The target is ribonuclease H from Prasinovirus.

Target sequence: MYEIYTDGSSLGNPGPSGWGVVSDSFKLSAGQPNSTNNRMEMTAILRALEESVKRDIQEVRIFTDSNYVKQGINSWIIKWKQNGWMTSAGAPVKNKDLWIAIDEMRKKLNVVEWRWVKAHNGDPRNEEADKLARESAKNISA

Starting minibinder sequence: QPKKYKVKFIPKPSEEKLKKYFPLLRRILADADDDDDDDYVIYINDVDDGDQYLVIVSKDDDDFDDDDYLLPVN

Folding the sequences together gives this model.
Amino acid sequence: MYEIYTDGSSLGNPGPSGWGVVSDSFKLSAGQPNSTNNRMEMTAILRALEESVKRDIQEVRIFTDSNYVKQGINSWIIKWKQNGWMTSAGAPVKNKDLWIAIDEMRKKLNVVEWRWVKAHNGDPRNEEADKLARESAKNISA
Amino acid sequence: QPKKYKVKFIPKPSEEKLKKYFPLLRRILADADDDDDDDYVIYINDVDDGDQYLVIVSKDDDDFDDDDYLLPVN
Repeated sequence: MYEIYTDGSSLGNPGPSGWGVVSDSFKLSAGQPNSTNNRMEMTAILRALEESVKRDIQEVRIFTDSNYVKQGINSWIIKWKQNGWMTSAGAPVKNKDLWIAIDEMRKKLNVVEWRWVKAHNGDPRNEEADKLARESAKNISA
Repeated sequence: QPKKYKVKFIPKPSEEKLKKYFPLLRRILADADDDDDDDYVIYINDVDDGDQYLVIVSKDDDDFDDDDYLLPVN
């Protein structure tokens, strides 16, 4: 499995924000004004998937420490795909645009494995993705 | 000791598809880090028929539903 580490950062919710993507063969990052931590976590994942498709990497393992993404992938997206991307109250799900984009992009890969990383520790690739996200957010605020 | 995973497919595949997917999942999970107790998800796109499967993976458990499969990984 090709391993990709992702992270997002925001200096406010909303505020100056950034995301980072790290793998053995590529690193990506960018800043975005007036966004949120959750949207940056999702944007990092979307960009990781897009780059994998571009590079013809068919089987990927994507790491994130986002509990929001974890809840969405593990439980919410199943229900949302079945009910047309609506909350139980009948409103469109929050960040629907990014959820749909992620779902559509992952369909272009043969296998996508989602891995949830505990806030820690010794993995330098996790730490580098975090650093890229934080530095990108700072660059926007400067 | 071989690792054991509980897997649930959404939607439930045919027996023929299970014969295809169990070896794939064993390969994927053989190098999985098992420090994490949380469920995680594998999306599989079947190139032969265009079907898509979401596979929810848990390590260890006694609580099997009809939809659950036990997958030993060497």

All structures and outcomes described here are computed predictions, and none has been measured in the lab.

## p.Tyr43Gln

Binder Tyr43, on the second strand, rests against target Arg106 and pairs its backbone with target Val112. With glutamine in its place, predicted binding is essentially unchanged, and the starting design remains the incumbent.

Gln43 keeps both contacts and adds a hydrogen bond to Arg106, which may offset the loss of the ring and of binder Ile28's contacts with target Met1 and Arg61.

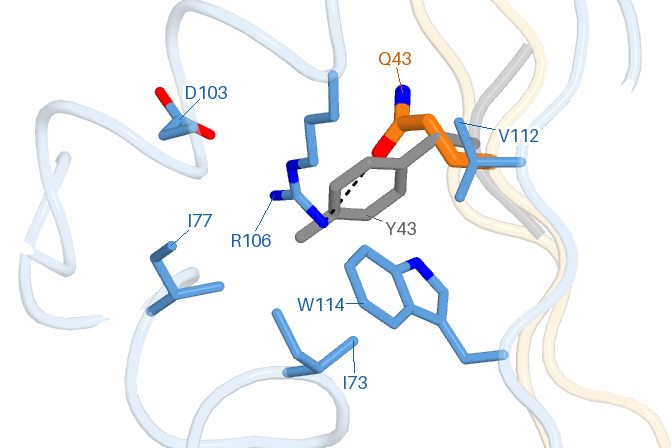
The p.Tyr43Gln site, with the old side chain in gray, the new one in orange, and target residues including Arg106 and Val112 in blue. The close-ups each come from a single predicted structure, whose polar contacts are dashed; only those that persist from model to model count as bonds in the text.

## p.Val47Arg

This mutation puts arginine in a binder loop, where Val47 only grazes target Asn110. The modelled interaction gets stronger, and the mutant becomes the incumbent.

Arg47 hydrogen-bonds to the backbone of target Lys108. Its long side chain probably reaches a carbonyl left available at the end of that helix.

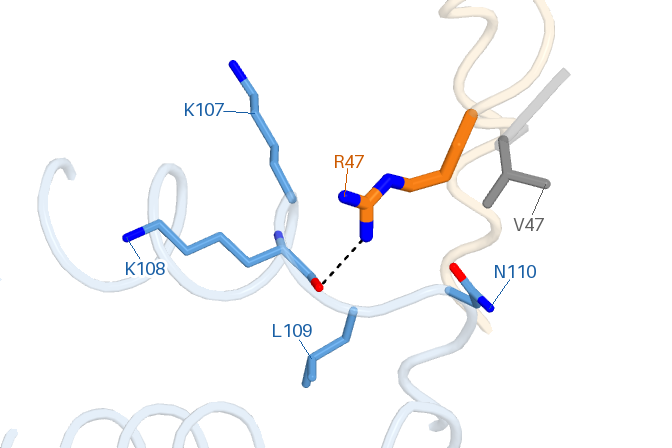
Binder p.Val47Arg beside target Lys107, Lys108, Leu109 and Asn110.

## p.Tyr40Ile

On the binder's second strand, Tyr40 lies against target Glu113 and Arg115. Swapping it for isoleucine is predicted to stabilize the complex, and the mutation is carried forward.

Ile40 touches the same pair. Binder Ile28 gains contact with Glu113 and moves its backbone hydrogen bond from target Arg61 to Arg115. Beta-branched residues favor strands, so isoleucine may help by steadying the local backbone.

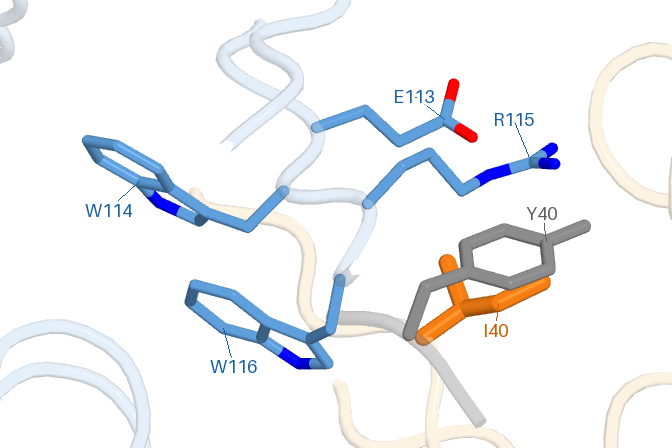
Binder p.Tyr40Ile opposite the target strand from Glu113 to Trp116.

## p.Tyr43Leu

Leucine replaces binder Tyr43, which in the incumbent touches target Arg106 and Trp114, pairs with Val112 and hydrogen-bonds to the Ile73 backbone. Predicted binding is reduced, so tyrosine stays.

Leu43 keeps the Arg106 and Val112 contacts but loses the others. Since glutamine is tolerated in the starting design, this position may prefer a side chain that can form hydrogen bonds.

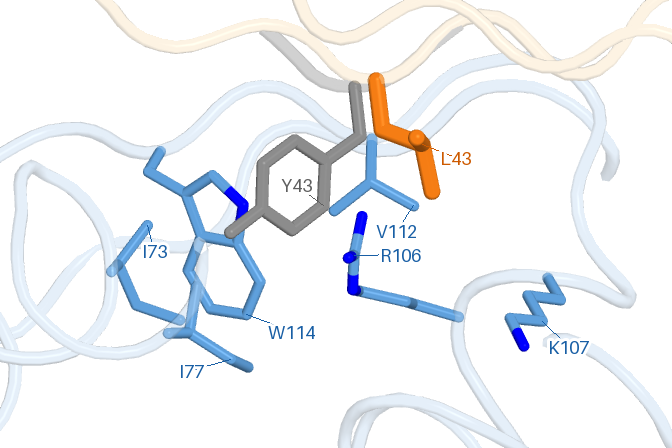
Binder p.Tyr43Leu among target Ile73, Arg106, Val112 and Trp114.

## p.Gln52Lys

Gln52, on the binder's third strand, leans on target Lys107. A lysine here is expected to reduce affinity and is not kept.

Lys52 still touches Lys107, and binder Asn45 even gains a hydrogen bond to that residue's backbone. The contacts don't explain the decline, though repulsion from the target's positive Arg106, Lys107 and Lys108 is plausible.

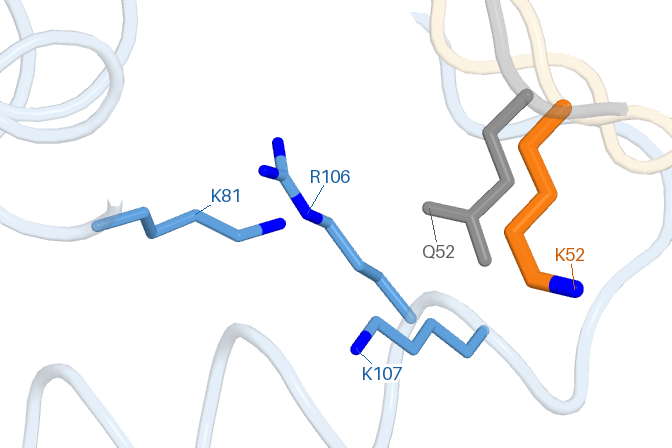
Binder p.Gln52Lys near target Lys81, Arg106 and Lys107.

## p.Ile28Met

In the binder's helix, Ile28 touches target Met1 and Glu113, and its backbone hydrogen-bonds to target Arg115. With methionine substituted, the modelled interaction gets weaker, and the incumbent stands.

Met28 keeps those partners and adds target Val111 and Arg61, while binder Leu24 loses its contact with Val111. Ordering a flexible methionine may cost more than the added contacts return.

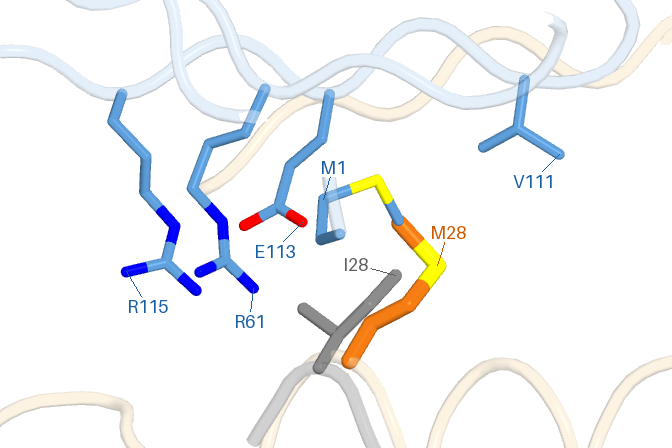
Binder p.Ile28Met with target Met1, Arg61, Val111, Glu113 and Arg115.

## p.Val41Thr

Binder Val41, on the second strand, pairs its backbone with target Trp114 and sits against that residue. Threonine exchanges one methyl group for a hydroxyl. Predicted binding is greatly improved, making this mutant the incumbent.

Thr41 preserves the Trp114 contacts while touching and hydrogen-bonding to target Asn74 and Trp116. It probably succeeds by satisfying these polar groups without giving up valine's strand-friendly shape. Other contacts shift too, with binder Ile10 now meeting target Ile78.

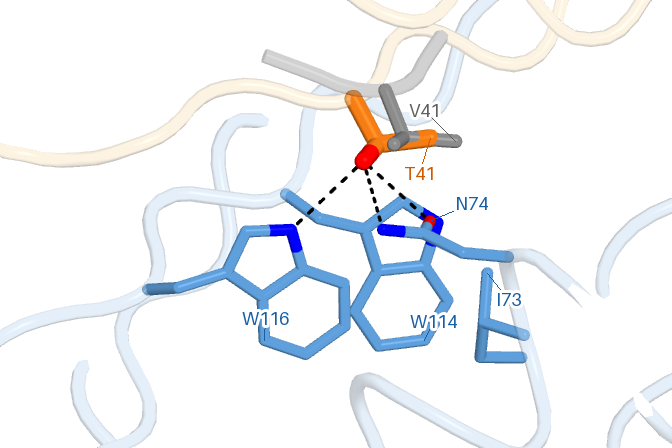
Binder p.Val41Thr beside target Ile73, Asn74, Trp114 and Trp116.

## p.Asn45Ile

Farther along that binder strand, Asn45 hydrogen-bonds to the backbones of target Lys107 and Leu109, and pairs its own backbone with target Asn110. Mutation to isoleucine is predicted to destabilize the complex severely, so asparagine remains.

The mutant cannot be placed reliably on the target, leaving its contacts unknown. A likely cause is that a hydrocarbon side chain cannot replace the amide's hydrogen bonds.

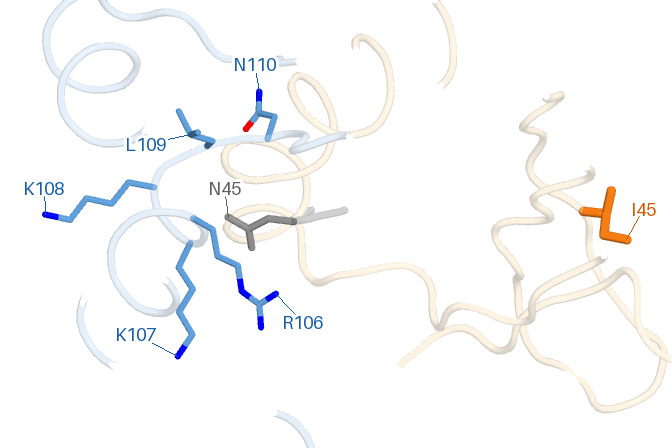
The p.Asn45Ile mutant overlaid on the incumbent's pose, beside target Arg106 through Asn110.

## p.Asp39Pro

Proline replaces Asp39 at the start of the binder's second strand, where the aspartate forms a salt bridge with target Lys70 and pairs backbones with target Trp116. The modelled interaction gets much weaker, and the mutation is dropped.

Pro39 has a hydrogen bond from its backbone to Trp116, but the backbone pairing and its own salt bridge are gone. Proline has neither an amide hydrogen nor a charge, which could explain both losses.

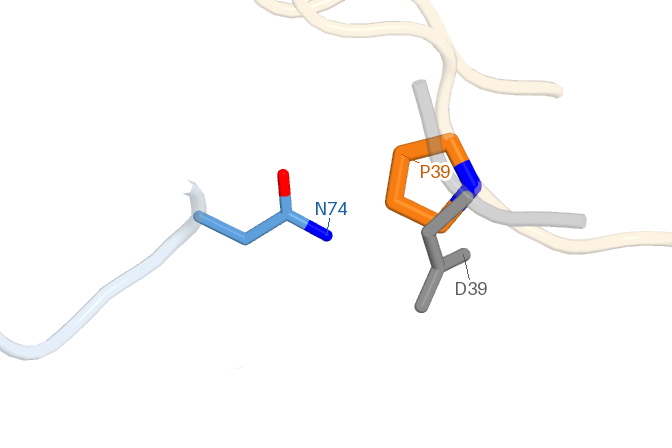
Binder p.Asp39Pro near target Asn74, with the old binder overlaid on the mutant's pose.

## p.Asp39Tyr

The same binder aspartate, partner to target Lys70 and Trp116, now becomes tyrosine. This is expected to reduce affinity sharply, and Asp39 stays.

Tyr39 touches both residues and hydrogen-bonds to target Asn74, yet it too lacks the salt bridge and backbone pairing. Two very different replacements share these losses, suggesting that one or both interactions matter more than extra surface contact.

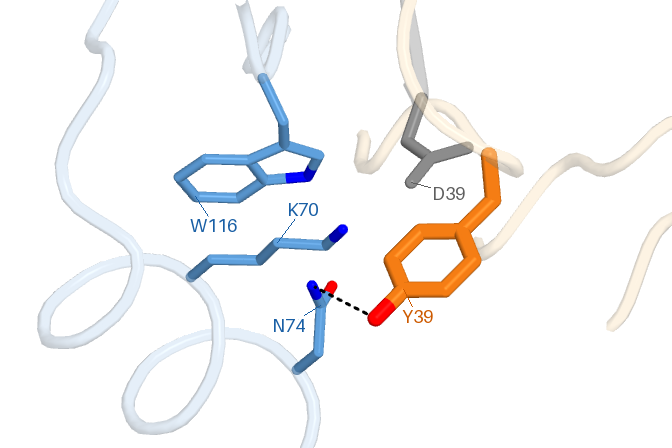
Binder p.Asp39Tyr with target Lys70, Asn74 and Trp116.

## p.Ile56Leu

Ile56, on the binder's third strand, contacts target Asn74. Changing it to leucine leaves predicted binding about the same, so the incumbent holds.

Leu56 also meets Asn74. This contact seems indifferent to where the side chain branches.

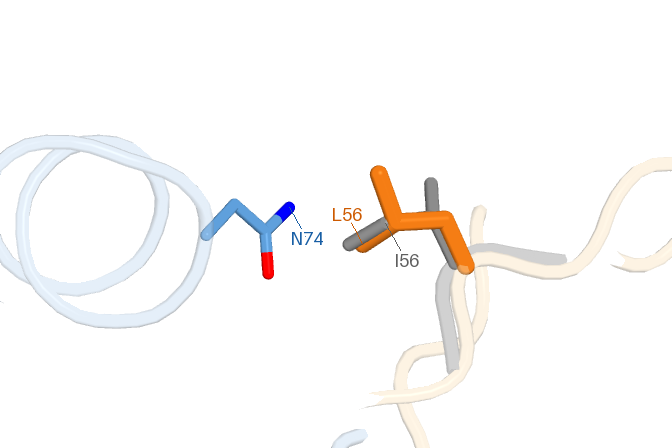
Binder p.Ile56Leu next to target Asn74.

## p.Ile40His

Histidine takes the place of binder Ile40, which lies across target Glu113 and Arg115. The modelled interaction is about as strong as before, and isoleucine is retained.

His40 hydrogen-bonds to both target residues. Those bonds may merely compensate for displaced water and the loss of isoleucine's strand preference.

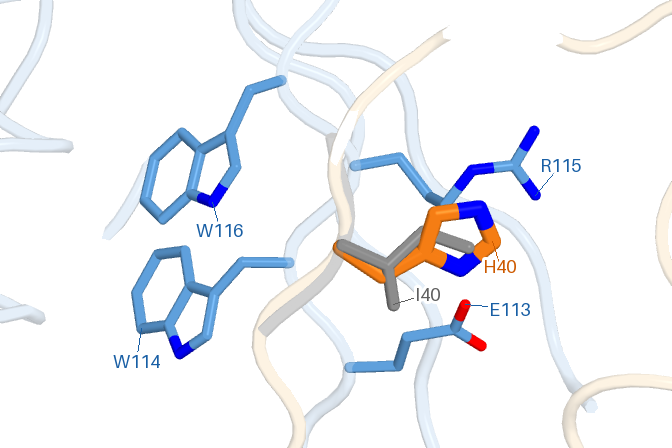
Binder p.Ile40His facing the target strand that carries Glu113 and Arg115.

## p.Leu54Gln

Binder Leu54, on the third strand, nestles against target Ile73 and Asn74. Glutamine here is expected to hurt binding and is not adopted.

Gln54 trades that packing for hydrogen bonds to the Ile73 backbone and target Arg106. Leucine's nonpolar fit appears to be worth more.

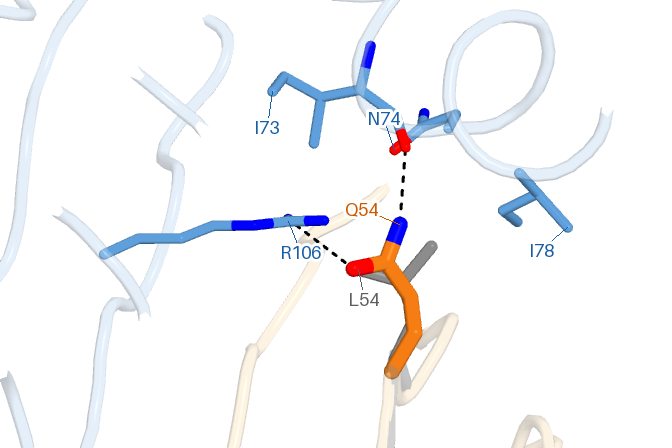
Binder p.Leu54Gln among target Ile73, Asn74, Ile78 and Arg106.

## p.Leu54Ile

This mutant exchanges binder Leu54, the neighbor of target Ile73 and Asn74, for its isomer isoleucine. Predicted binding is greatly reduced, so leucine stays.

Ile54 touches target Ile78 instead, and contacts rearrange as far away as binder Asp38 and Asp39. As with glutamine, the original packing is lost, suggesting that this site needs leucine's shape as well as its hydrophobicity.

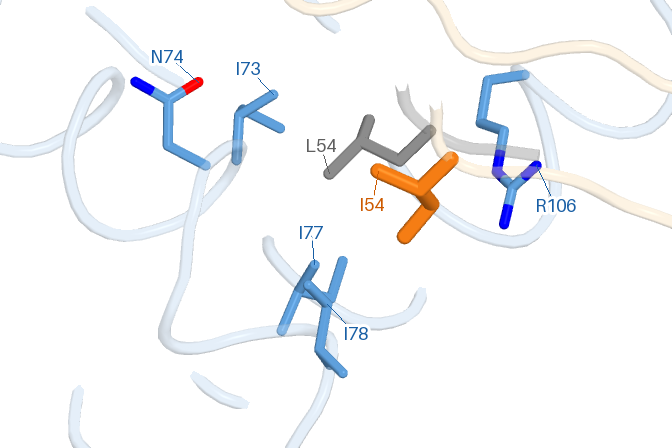
Binder p.Leu54Ile with target Ile73, Asn74, Ile77 and Ile78.

## p.Asp36Tyr

From a binder loop, Asp36 forms a salt bridge with target Arg115. Substituting tyrosine is expected to make little difference to affinity, and the incumbent remains.

Tyr36 finds no lasting partner on the target. The bridge may be dispensable because binder Asp38 also pairs with Arg115.

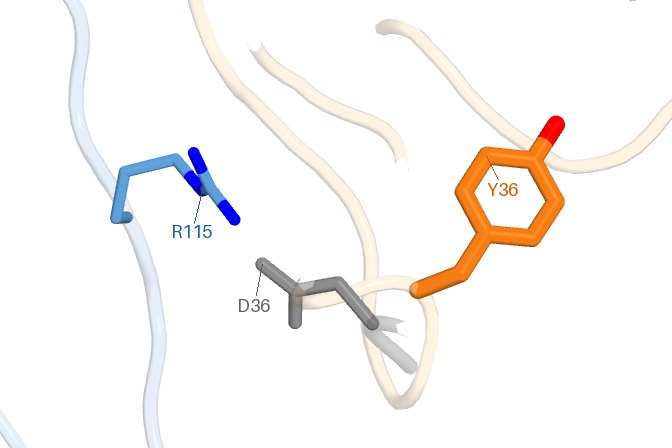
Binder p.Asp36Tyr near target Arg115.

## p.Asp36Glu

Glutamate lengthens binder Asp36 while preserving the charge that pairs it with target Arg115. Predicted binding is essentially unchanged, and aspartate is kept.

Glu36 makes no persistent target contact either, supporting the idea that this loop position contributes little.

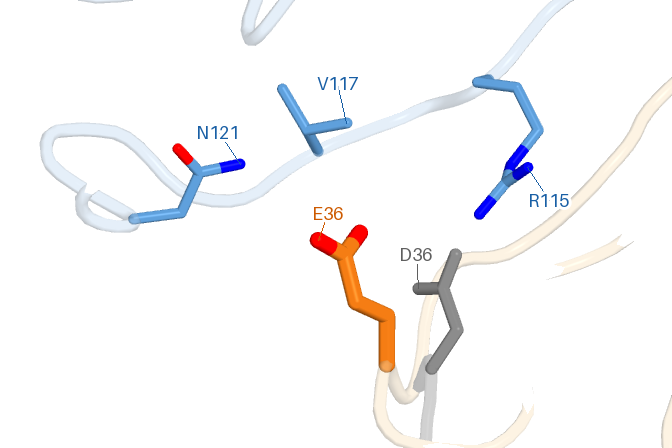
Binder p.Asp36Glu with target Arg115, Val117 and Asn121.

## What this target wants

The best design combines p.Tyr40Ile, p.Val41Thr and p.Val47Arg. Its interface is modelled with confidence, and its predicted binding is greatly improved over the start.

Final sequence: QPKKYKVKFIPKPSEEKLKKYFPLLRRILADADDDDDDDITIYINDRDDGDQYLVIVSKDDDDFDDDDYLLPVN

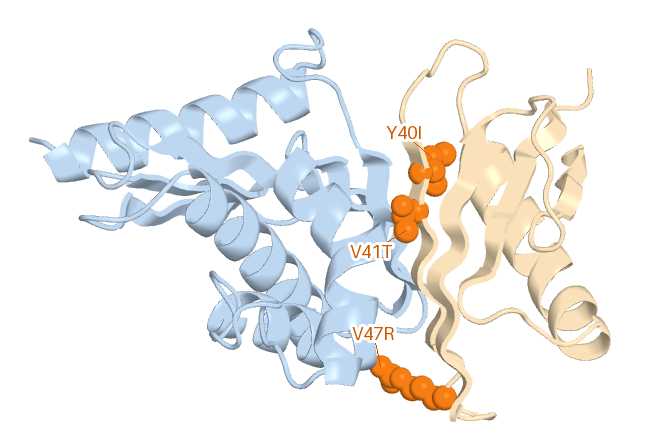
The final complex, with the target in pale blue, the binder in pale orange and the mutated side chains as orange spheres.

The predictions favor a binder strand that pairs with the target backbone, with binder positions 39, 41, 43 and 45 meeting target Trp116, Trp114, Val112 and Asn110. Along it, they prefer aspartate at 39 for target Lys70, threonine at 41 for target Asn74 and Trp116, tyrosine or glutamine at 43, and asparagine at 45 for the target backbone at Lys107 and Leu109. At binder position 40, isoleucine does better than tyrosine, and histidine about matches isoleucine.

Around that strand, the models favor arginine at binder position 47 to reach the target's Lys108 backbone, leucine at 54 against target Ile73 and Asn74, and isoleucine over methionine at 28. Binder positions 36 and 56 tolerate the substitutions tried.

The changes predicted to hurt most are proline or tyrosine at 39 and isoleucine at 45 or 54. Leucine at 43, glutamine at 54 and lysine at 52, beside the target's positive patch, are also disfavored. Overall, the predictions reward side chains that preserve the strand pairing and match the local shape and polarity, while extra contacts alone are not enough.